# Fitting a minibinder to a DUF6144 family protein

The starting design is a largely helical minibinder of 63 residues, and the prediction cannot settle on how it sits against its target, a DUF6144 family protein from Eubacteriales. All structures and binding changes here come from a computer model's assessment of predicted interfaces, not from measurement.

Target sequence: MSKCSEWIEDMLGAIKESQNPEAISMIECCGKACASRKNTEEGIRQLKAKASNCKTRADYVSFLNEKMPVTITEVEDGIVMHLGKEGCTCPISSEISKNTDMLCECTRGHEKAVWSNFFGKPVDIEIVESFLRGGNDCVIKIII

Starting binder: SSDDYFYFFIPLLAFFFYLRNKKNGGTPEDAMKQIQKMSPEEFDDLADDVYANPDDFKKLLKE

In silico complex, binder last:
């Protein structure tokens, strides 16, 4: 494991112990920065173009269930996505083995940026279940 | 990959330098600009320096 990976594990541990809200928010910002990469933005642009005829939340749910290998259901204030084993998407998660539960804030930031871009307006993200926290699925709720 | 690695570290390192300097008027933007210009070798040297002082980071988080 690299010196940087060890430092990240130690820093995540310190943030978890301290519960400093600014530091937790910065983990979210790391996820947002990851989502701002050109390849990610291009993928979102192409998906938005294919969704151009969607008008209602139900239209989007039908579209996403058709186009993505995930299960998407509509709920009162948004949609729930079952993303599977590869859905907990912080790239650093393959580089570290300790304090990975803290990477859920990175996942939340990443998904918030992706889906705010896709829907063209701010959304919120709740991590309902995550492999990074010892769960058996990656389940997010997109609050629209 | 190494690109994802850089993006993940930049906000956290910027936050660390911000915390060290906020008492003296430093900004997160100043820290971010400094870190964004680093080569991978410069980044590793910085990580070594920060790693050598882990208690400093923990203390800053409690303020």
């Amino acid at each position: 494991m690299s010196k940087c990976s060890e430092w990240i594990e130690d820093m995540l541990g310190a943030i978890k112990e301290s519960q400093n809200p600014e530091a937790i928010s910065m983990i979210e910002c790391c996820g947002k920065a990851c989502a701002s990469r050109k390849n990610t933005e291009e993928g979102i642009r192409q998906l938005k173009a294919k969704a151009s005829n969607c008008k209602t939340r139900a239209d989007y749910v039908s579209f996403l269930n058709e186009k993505m290998p995930v299960t998407i259901t509509e709920v009162e204030d948004g949609i729930v996505m079952h993303l599977g084993k590869e859905g907990c998407t912080c790239p650093i998660s393959s580089e570290i083995s300790k304090n990975t539960d803290m990477l859920c804030e990175c996942t939340r930031g990443h998904e918030k940026a992706v889906w705010s871009n896709f829907f063209g307006k701010p959304v919120d993200i709740e991590i309902v279940e995550s492999f990074l926290r010892g769960g058996n699925d990656c389940v997010i709720k997109i609050i629209i | 990959s190494s690109d994802d690695y850089f993006y993940f570290f930049i906000p956290l390192l910027a936050f660390f330098f911000y915390l060290r300097n906020k008492k003296n008027g430093g900004t997160p933007e100043d820290a971010m600009k400094q870190i964004q210009k680093m080569s991978p070798e410069e980044f590793d040297d910085l990580a070594d320096d920060v790693y050598a002082n882990p208690d400093d980071f923990k203390k800053l988080l409690k303020e």

Every mutation is in the binder. Each candidate is built from and compared with the current lead, the best design up to that point.

## Helix 1 and the surrounding scaffold

Candidate 1. What happens with F15E/F43Y, which puts an acid in helix 1 and adds a hydroxyl in helix 3?

Result: Predicted binding is weaker, and the starting design stays. Glutamate replaces a hydrophobic ring with a charge that is costly to bury, but neither design is placed reliably enough for contacts to explain the loss.

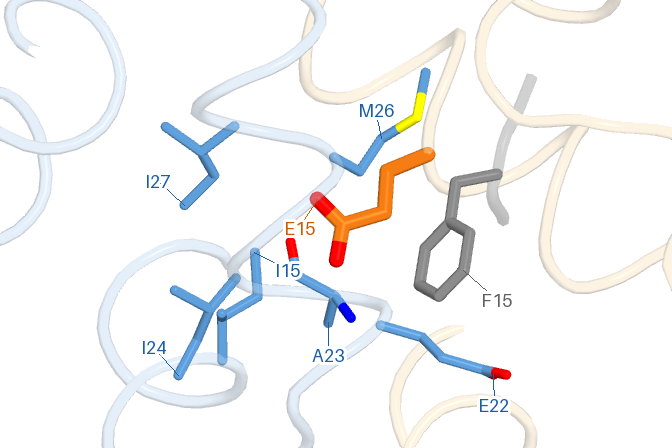
F15E, with the old side chain in gray, the new one in orange, and target residues including Glu22, Ala23 and Met26 in blue. Throughout, dashed lines are the polar contacts of just the one model drawn; only those that persist from model to model count as bonds in the text.

Candidate 2. How does K22R/D48E fare, keeping the charges of a loop position and a helix 3 position while changing their shapes?

Result: The prediction is about the same, so neither mutation is kept. The binder's placement remains uncertain, leaving no contacts to compare.

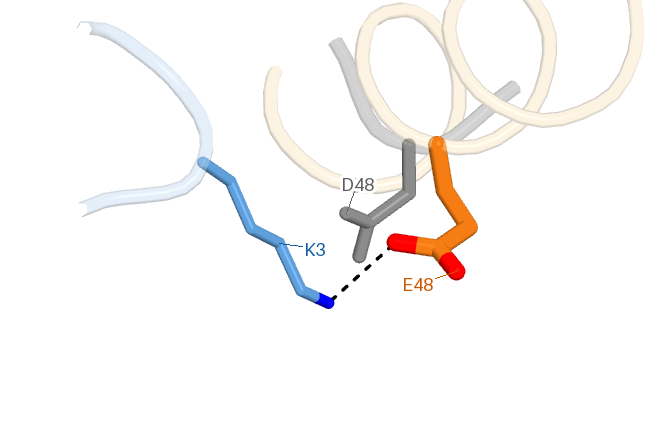
D48E beside target Lys3.

Candidate 3. What follows from D4E/L12R, which lengthens an acid and swaps leucine for arginine in helix 1?

Result: This candidate comes out behind in the prediction and is dropped. A charge may be unwelcome in this hydrophobic stretch of the binder, though there is no dependable pose to support that inference.

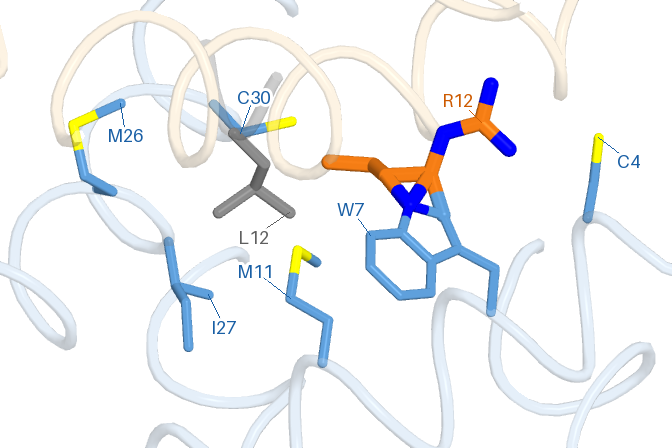
L12R with target residues including Trp7, Met11 and Met26.

## Helices 3 and 4, and the start of helix 1

Candidate 4. What does P54I do in helix 4?

Result: It is predicted to boost binding, and this design becomes the current lead. The binder now takes a defined position, with its Ile54 resting against target Asp10. Isoleucine offers a branched packing surface and restores the backbone NH that proline lacks, so the gain may reflect the contact, a better-formed helix, or both.

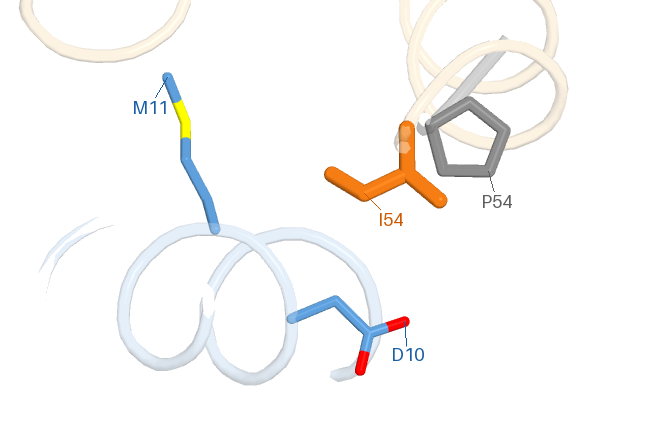
P54I near target Asp10 and Met11.

Candidate 5. What is the effect of Y7R/D48K, which adds positive charge to helices 1 and 3?

Result: Predicted binding hardly moves, and the lead stands. Binder position 7 has no lasting target contact as tyrosine or arginine. Binder Asp48 forms a salt bridge with target Lys3, which Lys48 gives up, suggesting that this bridge contributes little.

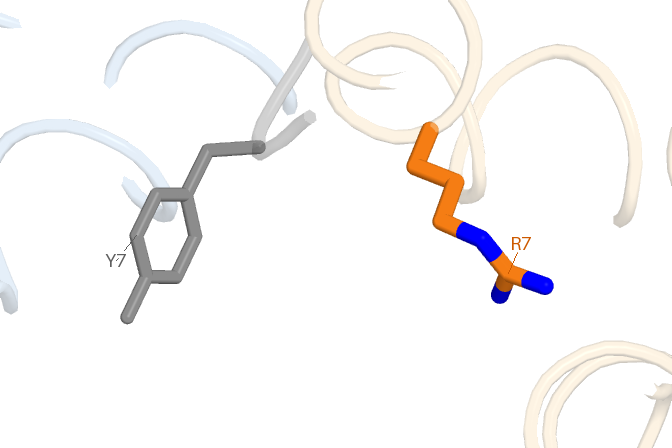
Y7R, with the old binder overlaid on the new pose and no target residue near enough to draw.

Candidate 6. How does the interface respond to V50E/L61T, which makes helices 3 and 4 more polar?

Result: The candidate is expected to be a weaker binder and is set aside. In the lead, binder Val50 lies against target Trp7, while binder Leu61 meets target Ala14, Ile15, Ser18 and Asn20, with a backbone hydrogen bond to Asn20. After the mutations, the pose becomes uncertain. One or both hydrophobic side chains probably help seat the binder.

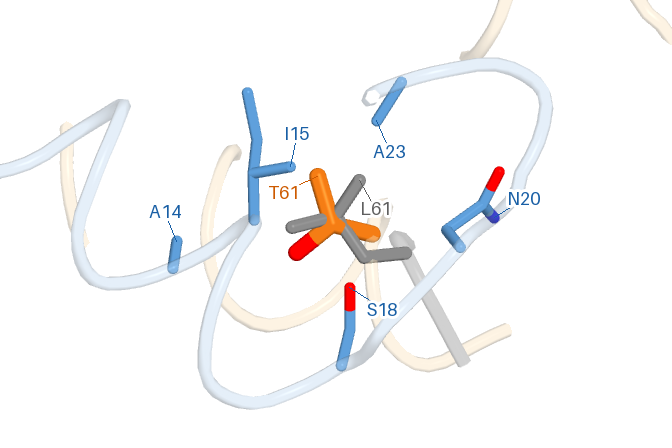
L61T with target residues including Ala14, Ile15, Ser18 and Asn20.

## Helix 1 and its neighbors along the target's helices

Candidate 7. What comes of D3T, which removes a charge near the binder's N-terminus?

Result: The two designs are roughly level in the prediction, so Asp3 stays. Neither side chain holds a contact with the target. Nearby, binder Tyr5 gains a hydrogen bond to target Glu95, with no evident benefit.

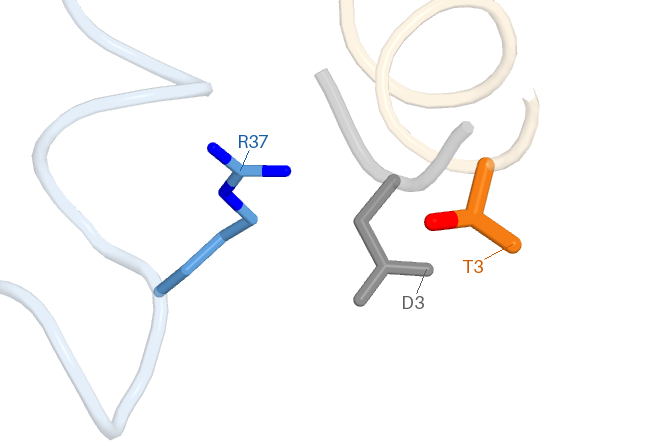
D3T near target Arg37.

Candidate 8. How does F9W/K58M compare, with a larger ring in helix 1 and an uncharged side chain in helix 4?

Result: The pair is predicted to diminish binding and is discarded. In the lead, binder Phe9 sits against target Trp7 and Ile8, and binder Lys58 against target Ala14. The mutant cannot be placed reliably. Tryptophan may be too bulky for its site, but the loss of lysine could also matter.

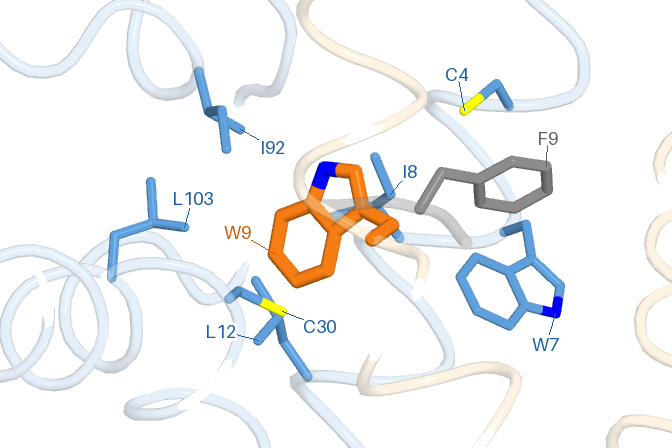
F9W with target residues including Cys4, Trp7 and Ile8.

Candidate 9. What does D4P/Y5F do by introducing a proline and removing a neighboring hydroxyl?

Result: Predicted binding is essentially unchanged, and the pair is not adopted. Binder Pro4 reaches target Pro91, whereas Asp4 has no regular partner. Binder Phe5 loses tyrosine's hydrogen bond to target Ser5 but lies against Ser5, Ile8, Glu95 and Ile96. The gains and losses may be small, or they may cancel.

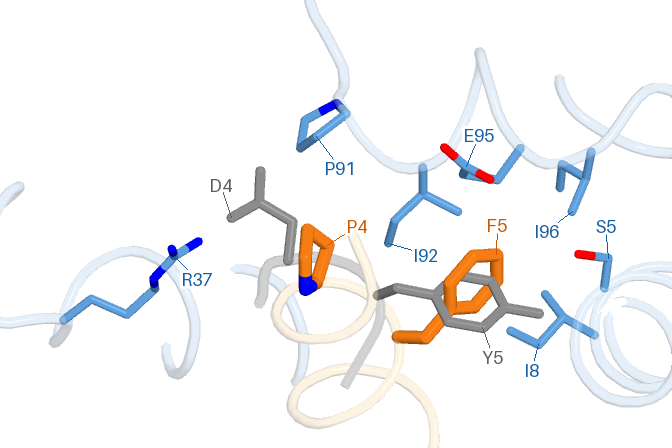
D4P/Y5F with target residues including Ser5, Ile8, Pro91 and Glu95.

Candidate 10. What about a proline one position earlier, D3P?

Result: It makes no appreciable difference to predicted binding and is not kept. Binder Pro3 only grazes target Cys4, and Asp3 has no stable contact to lose. Together with D3T, this suggests that position 3 matters little in this lead.

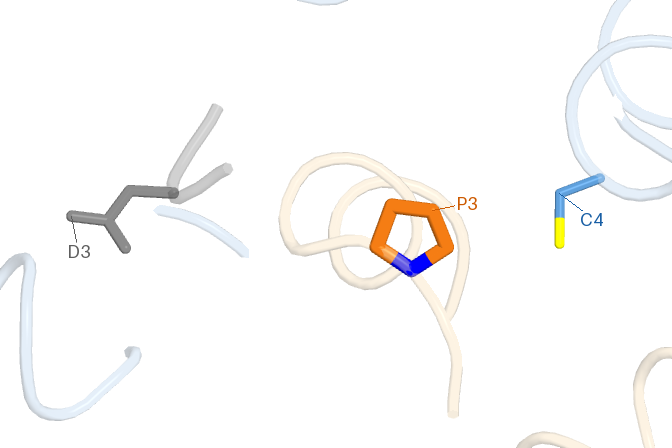
D3P near target Cys4, with the old binder overlaid on the new pose.

Candidate 11. How does Y5F/P11H fare, removing the hydroxyl at position 5 along with the proline inside helix 1?

Result: Predicted binding is much stronger, and both mutations enter the current lead. Binder Phe5 gives up the hydrogen bond to target Ser5 and nestles against Cys4, Ser5, Ile8 and Glu95. Binder His11 touches target Cys30, as proline does. Elsewhere, binder Asp4 gains a salt bridge to target Lys38, and binder Leu12 reaches target Ile8.

Proline interrupts a helix's hydrogen bonds, so replacing it may let the whole face sit better. Y5F has not been tested alone, however, so the credit belongs to the pair.

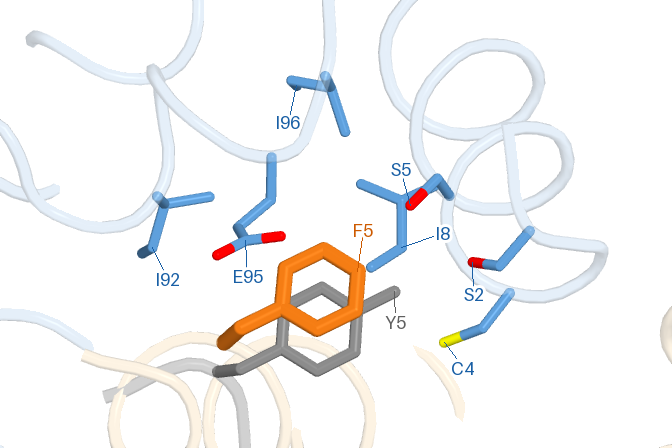
Y5F with target residues including Cys4, Ser5, Ile8 and Glu95.

Candidate 12. What happens when F16V/F57L trades rings in helices 1 and 4 for smaller aliphatic side chains?

Result: The candidate comes out ahead in the prediction and takes over as the current lead. Binder Val16 keeps phenylalanine's contact with target Met11 and adds Trp7. Binder Leu57 also keeps target Met11 but lets go of Ala14 and Ile15. Smaller hydrophobic groups may fit together more comfortably around that methionine, although their separate effects are unknown.

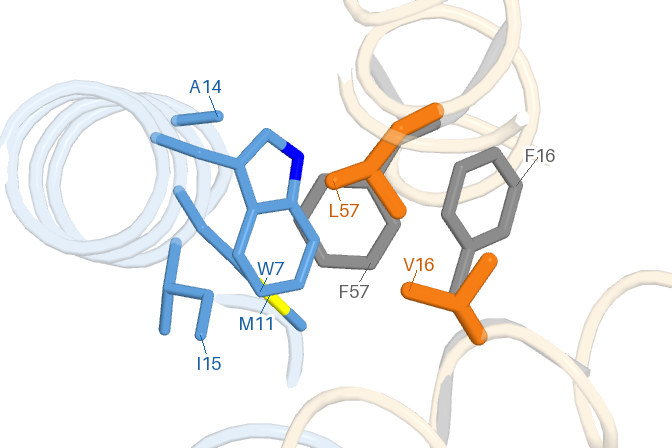
F16V/F57L with target Trp7, Met11, Ala14 and Ile15.

## The target's basic patch and hydrophobic face

Candidate 13. What does D4P do on its own in this lead?

Result: It is predicted to diminish binding, so Asp4 remains. Binder Asp4 now forms salt bridges with target Arg37 and Lys38 and touches Pro91. Proline keeps only the Pro91 contact, and new packing of binder Tyr7 against target Cys30, Ala33 and Cys34 does not compensate. This may explain the contrast with candidate 9, where there are no Asp4 salt bridges to lose.

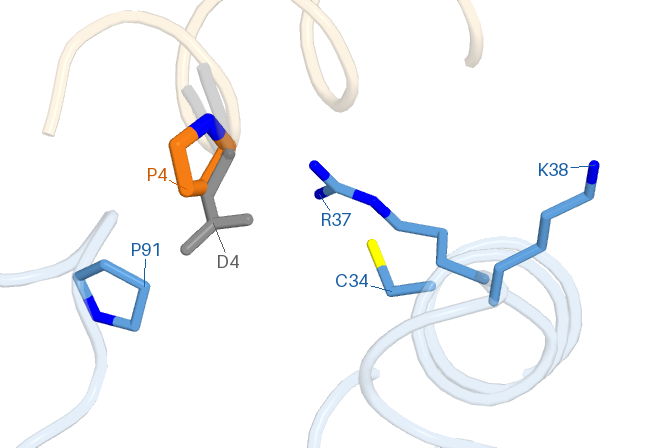
D4P with target Cys34, Arg37, Lys38 and Pro91.

Candidate 14. How does Y7Q/F8V, which replaces adjacent rings in helix 1, affect the design?

Result: Predicted binding is weaker, and both rings stay. Binder Phe8 spans target Ile8, Leu12, Cys30, Ile92 and Leu103, but valine falls short of target Leu12 and Leu103. Binder Tyr7 leans on target Arg37, while Gln7 merely brushes Arg37 and Cys30. Binder Asp4 also loses its bridge to target Lys38, though binder Asp3 gains one to Arg37. An underfilled hydrophobic pocket is a plausible cause, but neither mutation is isolated.

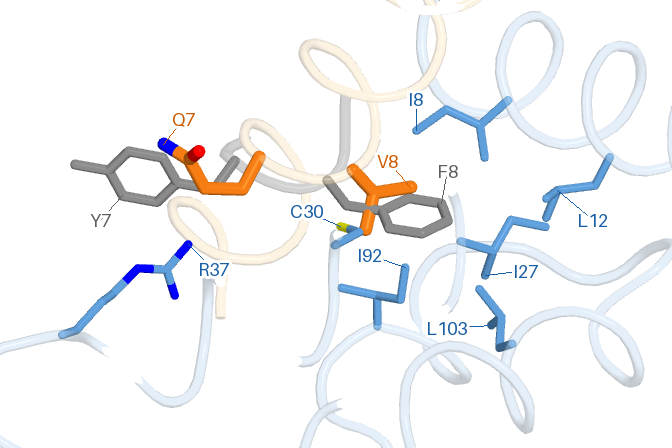
Y7Q/F8V with target residues including Ile8, Leu12, Arg37 and Leu103.

Candidate 15. What follows from F5Y/L12K, which restores a hydroxyl and adds a positive charge to helix 1?

Result: This design is expected to be a far weaker binder and is rejected. The pose shifts, and binder Tyr5 holds none of the contacts of Phe5. Binder Leu12 lies against target Trp7, Ile8, Met11 and Met26, whereas lysine leaves the methionines and picks up Cys4. Binder Phe8 loses target Cys30 and Leu103, and binder Asp4 loses target Lys38.

New contacts, from binder Asp3 to target Arg37 and from binder Pro28 to target Met26 and Cys29, do not make up for this. A charge on a hydrophobic surface is a likely cause, consistent with L12R in candidate 3, though each comes with another mutation.

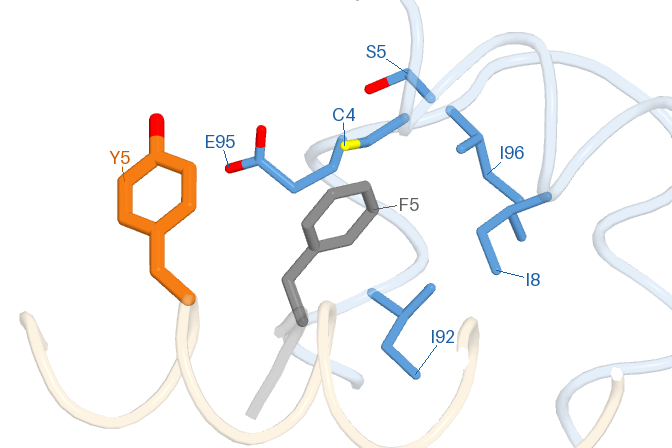
F5Y with target residues including Cys4, Ser5, Ile8 and Glu95.

Candidate 16. What does D4W/L12W do by placing two tryptophans in helix 1?

Result: It falls far behind in the prediction, and the lead is retained. Binder Trp4 contacts target Cys34, Pro91, Ile92 and His110 but forfeits the salt bridges to Arg37 and Lys38. Binder Trp12 keeps target Trp7, Met11 and Met26, yet both it and binder Phe9 lose target Ile8. Lost charge pairing and crowding may together outweigh the added hydrophobic surface.

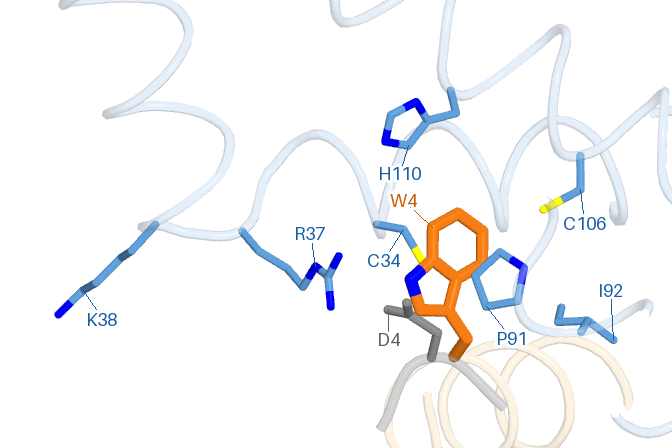
D4W with target residues including Arg37, Lys38, Pro91 and His110.

## The whole interface

The best design is candidate 12, which carries Y5F/P11H/F16V/P54I/F57L. Its predicted binding is far stronger than that of the starting design, and its interface is modelled with confidence.

Final binder: SSDDFFYFFIHLLAFVFYLRNKKNGGTPEDAMKQIQKMSPEEFDDLADDVYANIDDLKKLLKE

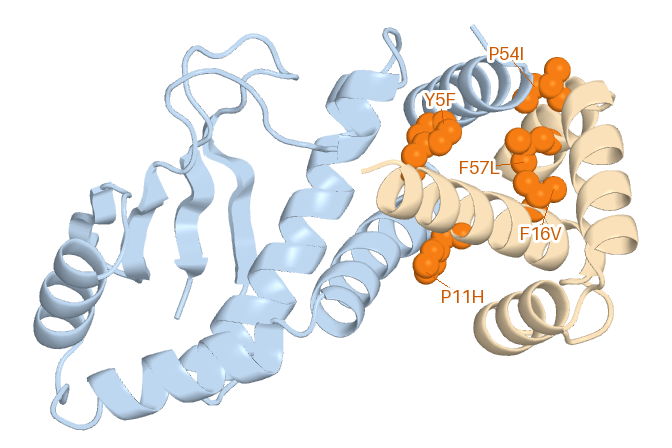
The final complex, with the target in pale blue, the binder in pale orange, and side chains that differ from the start as orange spheres.

The predictions favor a hydrophobic face on binder helix 1. Phenylalanines at positions 5, 8 and 9 gather around target Ile8, with Phe8 reaching as far as target Leu103. Binder Leu12 and Val16 offer moderately sized, uncharged side chains to target Trp7 and Met11. From helices 3 and 4, binder Val50, Ile54, Leu57 and Leu61 extend the aliphatic packing along the target from Trp7 to Asn20.

Charged groups belong opposite complementary partners. The clearest case is an acid at binder position 4, facing target Arg37 and Lys38. Binder Tyr18 and Lys22 also make polar contacts with target Glu22, though their importance is not established.

The predictions disfavor losing that acid once it is paired. With the caution that most of these changes come in pairs, they also argue against charge or extra bulk at binder position 12, a small residue at 8, a larger ring at 9, and polar replacements at 15, 50 and 61. They favor well-fitted hydrophobic side chains on helices free of proline at positions 11 and 54.